# A nanobody against an archaeal phosphohydrolase

Target, a phosphohydrolase from a Candidatus Bathyarchaeota archaeon (possibly a single domain): MSDADKLDAMGAVGIYRAAQYSVEHERPPKEFINHFHEKLLKLKDILYTVEAKKLAEKRHKFMLNYLDQIGKELKGLS

Starting binder, a 117-residue nanobody: QVQLVESGGGLVQAGGSLRLSCAASGIVDSILTVAWYRQDPGKQRALVARIFKSDLLLYDDSVKGRFTISRDNAKNTVHLQMNSLKPEDTAVYYCNAYLQDTTDHYWGQGTQVTVSS

Structure prediction before any mutation:
């Protein structure tokens, strides 16, 4: 899997693709969220190039913000 | 800026328990996540568990059911309760924190966990 393929799974585009897959496979919200830990949040650590790592840090941070927000919404806190 | 200080590591027999603590100081209200990572010799740090400001919890499959991450907001401290320890849990454990409004993140100094058979 290339750096480009990994980056395409991260950030806002990555969230969209993961949600699409979750709907197609009837994943409940808990399993969707766990997929971030299982795979998506680990992607920044297996990139090869410096440029990819820089972009990945921004996309990684976006996913962390997303997860915090969806956690609040699932509890009815936002 | 945030400073993180880990404590609670040590030597324990297989099947035993340890409780790691990560005390945060500085601009702690800006912390988005606190995570525990482990590092094996010659390897990159690997995510073990994460707690979000929202109290969302994430665990690596290898520790699920054995480790529990929790937070004491009054003391700005995050704990990792490590039960049913195995020799393969032997590693240096690091605390990590991401801030809410930047890509900045901070590491503690690490604490050694050694599990003997």
């Amino acid at each position: 899997m290339s750096d480009a393929d990994k980056l395409d799974a991260m950030g806002a585009v990555g969230i969209y693709r993961a949600a699409q897959y979750s709907v197609e496979h009837e994943r409940p919200p808990k399993e969707f969220i766990n997929h971030f830990h299982e795979k998506l949040l680990k992607l920044k650590d297996i990139l090869y190039t410096v440029e990819a790592k820089k972009l990945a840090e921004k996309r990684h941070k976006f996913m962390l913000n997303y997860l915090d927000q969806i956690g609040k919404e699932l509890k009815g806190l936002s | 800026q945030v400073q993180l200080v880990e404590s609670g590591g040590g030597l324990v027999q297989a099947g035993g328990s340890l409780r790691l603590s990560c005390a945060a100081s500085g601009i702690v209200d800006s912390i988005l996540t606190v995570a525990w990572y482990r590092q094996d010799p010659g390897k990159q740090r690997a995510l073990v568990a994460r707690i979000f400001k929202s109290d969302l919890l994430l665990y690596d499959d290898s520790v699920k059911g054995r480790f529990t991450i929790s937070r004491d907001n009054a003391k700005n401290t995050v704990h990792l309760q490590m039960n049913s320890l195995k020799p393969e849990d032997t590693a240096v454990y690091y605390c990590n924190a991401y801030l809410q409004d930047t890509t900045d993140h901070y590491w503690g100094q690490g604490t050694q966990v050694t599990v003997s058979s």

Residues were numbered sequentially along each chain, without an antibody numbering scheme. The site lay mostly on helices. One stretch of the target contributed I33, H37 and E38, and another ran from E57 to K75, with the hydrophobic L64 and L67 set among charged residues. The binder's CDR2 spanned both stretches, while CDR1 and CDR3 met the second.

All structures and effects came from comparing computed models of the complex, and none was measured. Each round mutated the best design so far, called the incumbent, and was judged against it.

## CDR2 and the neighbouring loops

Round 1 introduced S54→H/D55→Q, and predicted binding was essentially unchanged. Binder S54, in CDR2, had hydrogen-bonded to target D68 and K75 and rested against G71 and K72. Histidine kept most of this, including a side-chain bond to the D68 carboxylate, but lost the G71 contact and the bond to the D68 backbone. Binder position 55 only grazed target K75 with either residue, so its charge appeared to matter little. The starting design remained the incumbent.

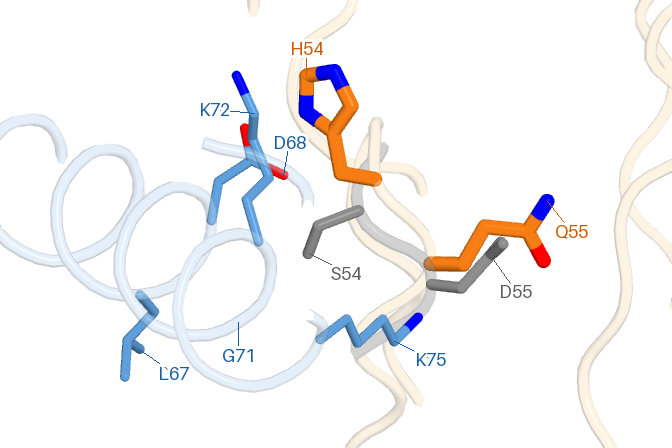
S54→H/D55→Q near target D68, G71, K72 and K75, with old side chains in gray, new ones in orange and target residues in blue. Each close-up shows one of several predicted models, with close polar atoms joined by dashes; the text counts only contacts that most of the models share.

Round 2 tested L56→V/Y98→R, which gave a poorer predicted binder and was dropped. Binder L56 had lain against target I33 and L67, while Y98, in CDR3, had hydrogen-bonded to target E57 and covered H60 and L64. The variant could not be placed reliably. Valine may have been too short, or arginine a poor substitute for an aromatic ring beside target K61, but the two effects could not be separated.

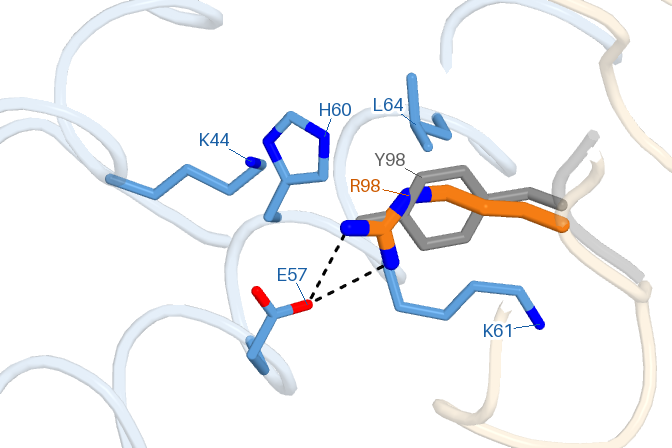
Y98→R beside target E57, H60, K61 and L64.

In round 3, the predicted effect of F52→I/K53→I was strongly negative. The ring of binder F52 had sat against target L64, L67 and D68, and K53 had bonded to D68 through its backbone. No dependable binding geometry emerged for the variant, which was discarded. Isoleucine can in principle make the same backbone bond, so the lost ring was the more plausible cause, although two adjacent β-branched residues might also have distorted the loop.

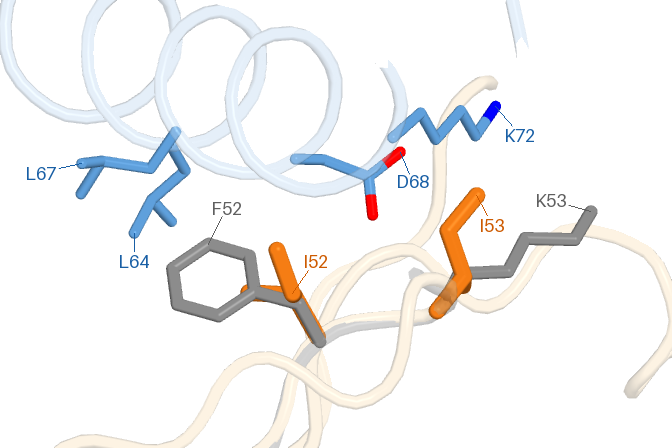
F52→I/K53→I laid onto the earlier design's pose, with target L64, L67, D68 and K72.

Round 4, D55→G/H105→Q, had a neutral predicted effect and was not retained. Binder position 55 stayed at the fringe of target K75 even without a side chain. In CDR3, H105 had only brushed target E57, and glutamine brushed both E57 and K44. Such marginal contacts probably contributed little.

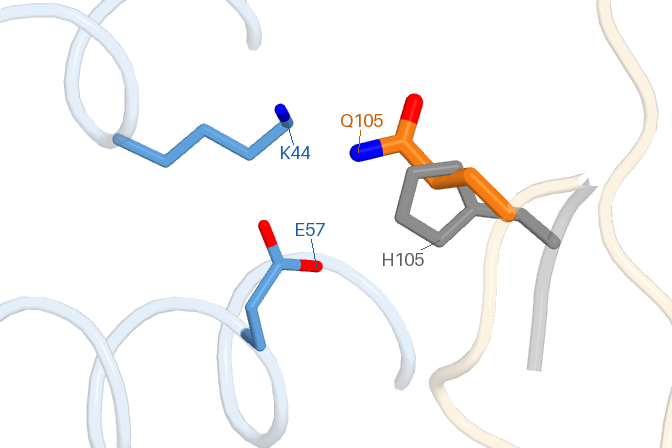
H105→Q near target K44 and E57.

The L32→M/H105→N variant of round 5 was expected to bind about as well as the incumbent. In CDR1, methionine reproduced the contacts of leucine with target K61, L64, N65 and D68, as might be expected of a flexible hydrophobic residue of similar size. Binder N105 remained at the edge of target E57. Neither mutation was carried forward from this round.

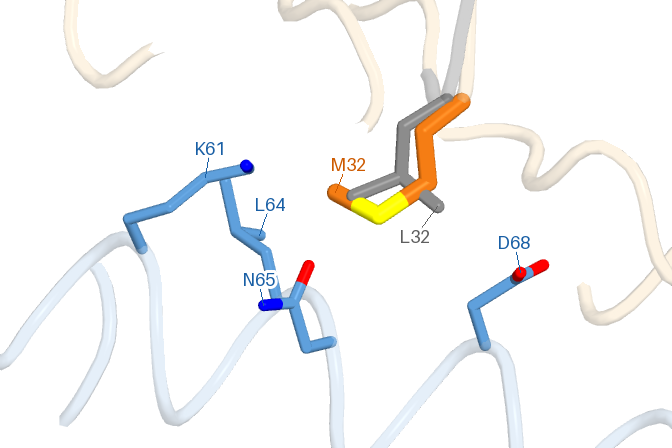
L32→M against target K61, L64, N65 and D68.

Round 6 combined F52→L/Y59→F and yielded a poorer predicted binder, which was set aside. Its placement on the target was uncertain. Binder Y59 had bonded to target H37 through its backbone, which phenylalanine shares. Suspicion therefore fell mainly on binder position 52, where leucine kept the hydrophobicity but lacked the broad, flat surface that had covered target L64 and L67.

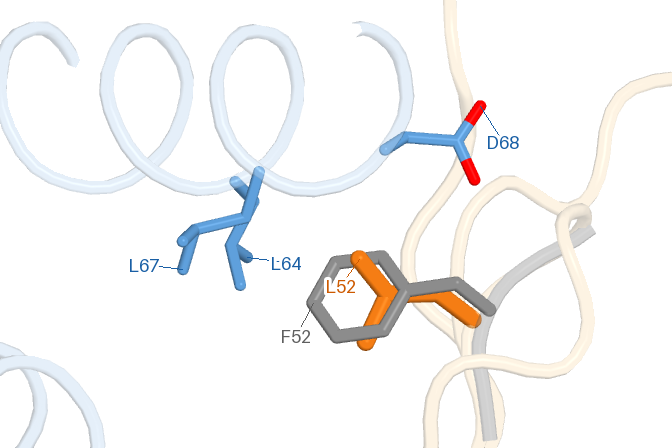
F52→L beside target L64, L67 and D68.

## CDR2 across the two target stretches

Round 7 made S54→H/L58→M, and the predicted effect was positive. Binder H54 behaved as in round 1, keeping hydrogen bonds to target D68 and K75. Binder L58 had touched only target H37, whereas the longer methionine also reached I33 and L67, bridging the two stretches of the site. Because H54 had brought no gain in its earlier pairing, M58 was the likelier source of the improvement. The variant became the incumbent.

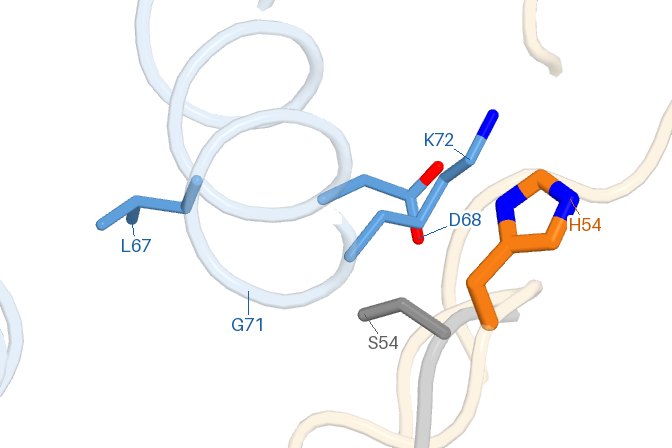
S54→H near target L67, D68, G71 and K72.

Round 8 applied H54→S/H105→Q, with no appreciable change in predicted binding. Serine at binder position 54 regained its bond to the backbone of target D68, and Q105 again skimmed target K44 and E57. The earlier gain thus survived without the histidine, which supported crediting M58. The incumbent kept H54 and H105.

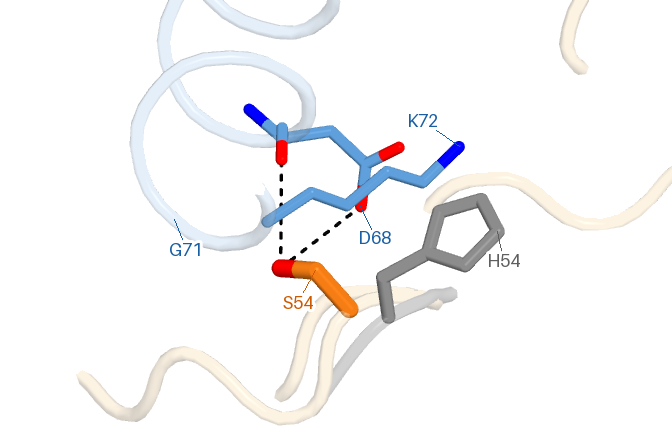
H54→S near target D68, G71 and K72.

With F52→Y/L56→V, round 9 produced a much poorer predicted binder, and it was rejected. Both original binder residues had contacted target L67, with F52 also reaching L64 and D68, and L56 reaching I33. The variant had no trustworthy docked position. A tyrosine hydroxyl may have fitted badly in this hydrophobic patch, but L56→V had also featured in the decline of round 2 and could have been responsible.

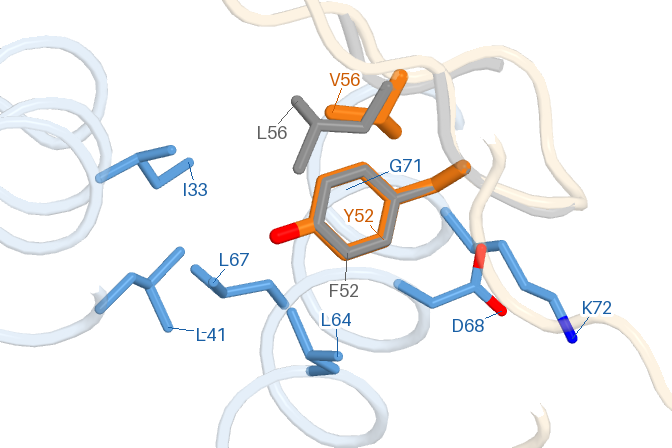
F52→Y/L56→V laid onto the earlier design's pose, with target I33, L64, L67 and D68.

## The loops around target K61 and L64

The round 10 variant, R50→V/D101→W, was expected to be a far weaker binder and was not kept. Binder R50, in CDR2, had leaned on target L64, and D101, in CDR3, had made only slight contact with target K61. The new complex was too uncertain to interpret. Valine may have lacked the reach of arginine's long side chain, while tryptophan added bulk and removed a negative charge near a lysine.

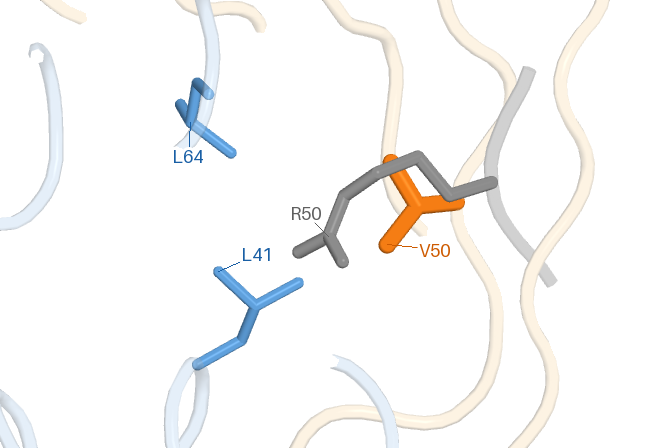
R50→V near target L41 and L64.

For F52→I/D55→E in round 11, the predicted effect was strongly negative, and the incumbent stood. Again the binder could not be docked with confidence. Binder position 55, at the margin of target K75, had already accepted glutamine and glycine, and glutamate was a conservative change. This made the round the clearest indication that the F52 ring was needed against target L64 and L67.

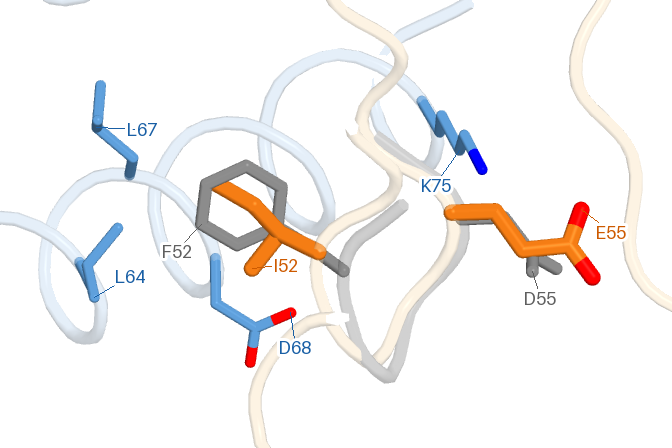
F52→I/D55→E with target L64, L67, D68 and K75.

Round 12 changed CDR3 through Q100→H/H105→Y, giving a much poorer predicted binder that was abandoned. Binder Q100 had made a backbone bond to target K61, and H105 had been peripheral to target E57. No reliable arrangement was found for the variant. The old contacts did not explain so large a loss, although the new rings might have crowded the interface or reshaped the loop.

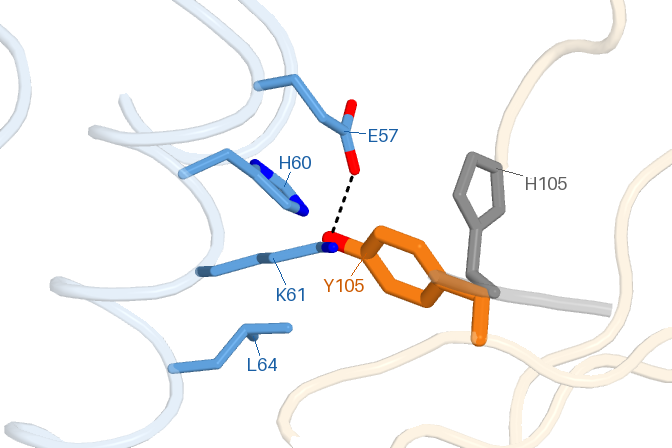
H105→Y near target E57, H60, K61 and L64.

Round 13 tried L32→G/L56→K, and the result was expected to be a much weaker binder. Glycine removed the side chain that had lain along target K61, L64, N65 and D68, and lysine put a charge where leucine had met target I33 and L67. Either change could have accounted for the poorly defined complex. Both binder leucines were retained.

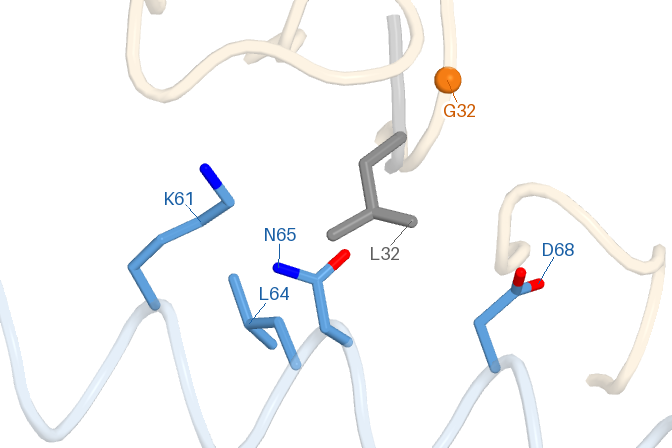
L32→G laid onto the earlier design's pose, with target K61, L64, N65 and D68.

## The periphery of the interface

Round 14 paired V28→T/H105→N and gave a better predicted binder, which became the incumbent. Binder position 28, in CDR1, had no persistent target contact before or after, and N105 still only grazed target E57. Elsewhere, binder Q100 gained a hydrogen bond to target N65, while T103 lost its contact with K61. A small shift of CDR3 was a possible explanation. H105→N had been part of a neutral pair in round 5, and neither mutation could be credited alone.

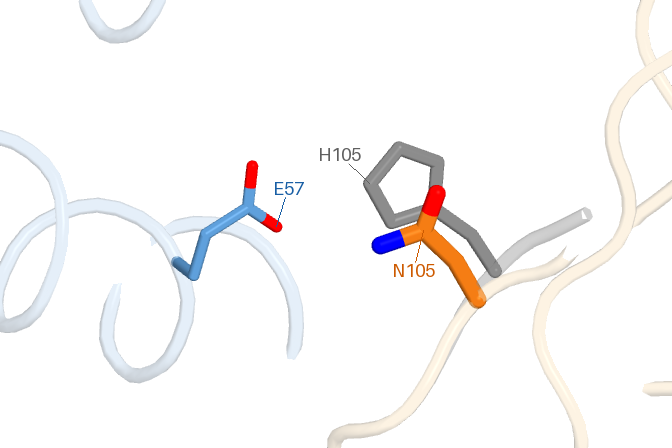
H105→N beside target E57.

The predicted effect of H54→N/Y59→D in round 15 was strongly negative, and the pair was discarded. Binder H54 had bonded to target D68 and K75, and Y59 to H37, but neither replacement held a consistent contact. Binder L56 and M58 also left target L67, and D61 moved away from target E38, suggesting that the binder had shifted. An aspartate near the acidic target E38 may have been repelled, though an effect of N54 could not be excluded.

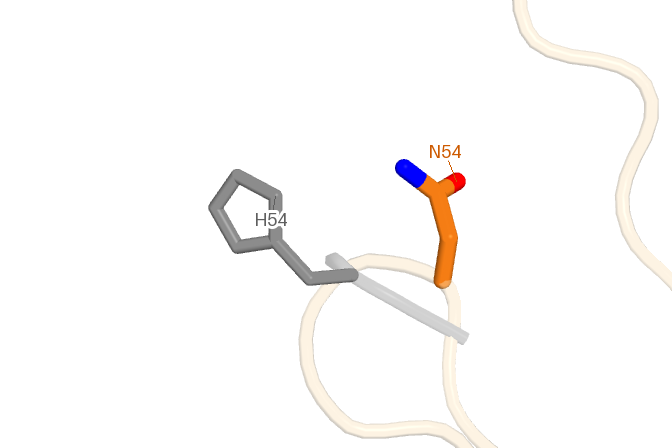
H54→N with the old binder laid onto the new pose, where no target residue is close enough to be drawn.

Round 16 introduced V34→M/T102→S, and the variant was expected to be a stronger binder. Binder position 34, in CDR1, made no lasting target contact with either residue, and S102 kept the backbone bond to target K61. Binder N105 now hydrogen-bonded to target E57, while L47 lost contact with target H37 and M58 with L67. The gain was probably indirect, perhaps through loop positioning, and could not be assigned to one mutation. Both were kept.

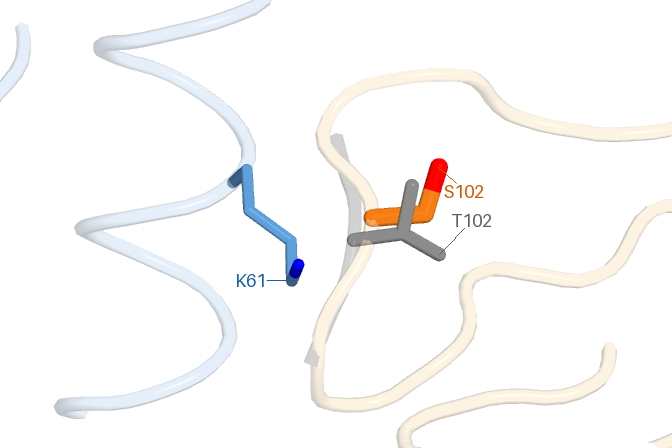
T102→S beside target K61.

## The resulting interface

The round 16 design was the best overall: QVQLVESGGGLVQAGGSLRLSCAASGITDSILTMAWYRQDPGKQRALVARIFKHDLLMYDDSVKGRFTISRDNAKNTVHLQMNSLKPEDTAVYYCNAYLQDSTDNYWGQGTQVTVSS

It carried V28→T/V34→M/S54→H/L58→M/T102→S/H105→N and was a far better predicted binder than the start, with a confidently modelled interface. Binder M58 now lay against target H37 and L41, and framework Q44 bonded to the backbone of target D45.

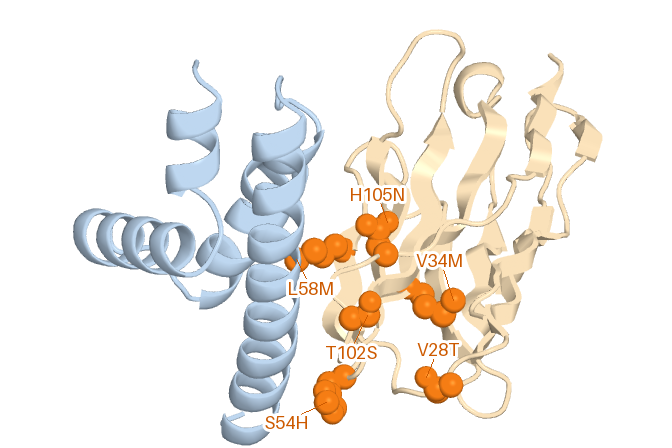
The whole final complex, with the target in pale blue, the binder in pale orange and side chains that differ from the start as orange spheres.

The predictions favored hydrophobic cover over target I33, L64 and L67: phenylalanine at binder position 52, leucine at 56, leucine or methionine at 32, and methionine at 58 beside target H37. Binder R50 and Y98 also covered target L64 and appeared worth preserving, although each was changed only once and in a pair.

Around this core, the predictions favored hydrogen bonds. Serine or histidine at binder position 54 suited target D68, Y98 and N105 engaged target E57, and Q100 reached target N65. Backbone bonds ran from CDR2 to target H37, D68 and K75, and from CDR3 to K61. Binder position 55 tolerated glutamine and glycine.

The predictions argued against replacing binder F52, even conservatively, and against shortening or charging L56. With less certainty, they also disfavored glycine at binder position 32, aspartate at 59, and new aromatic rings at 100, 101 or 105.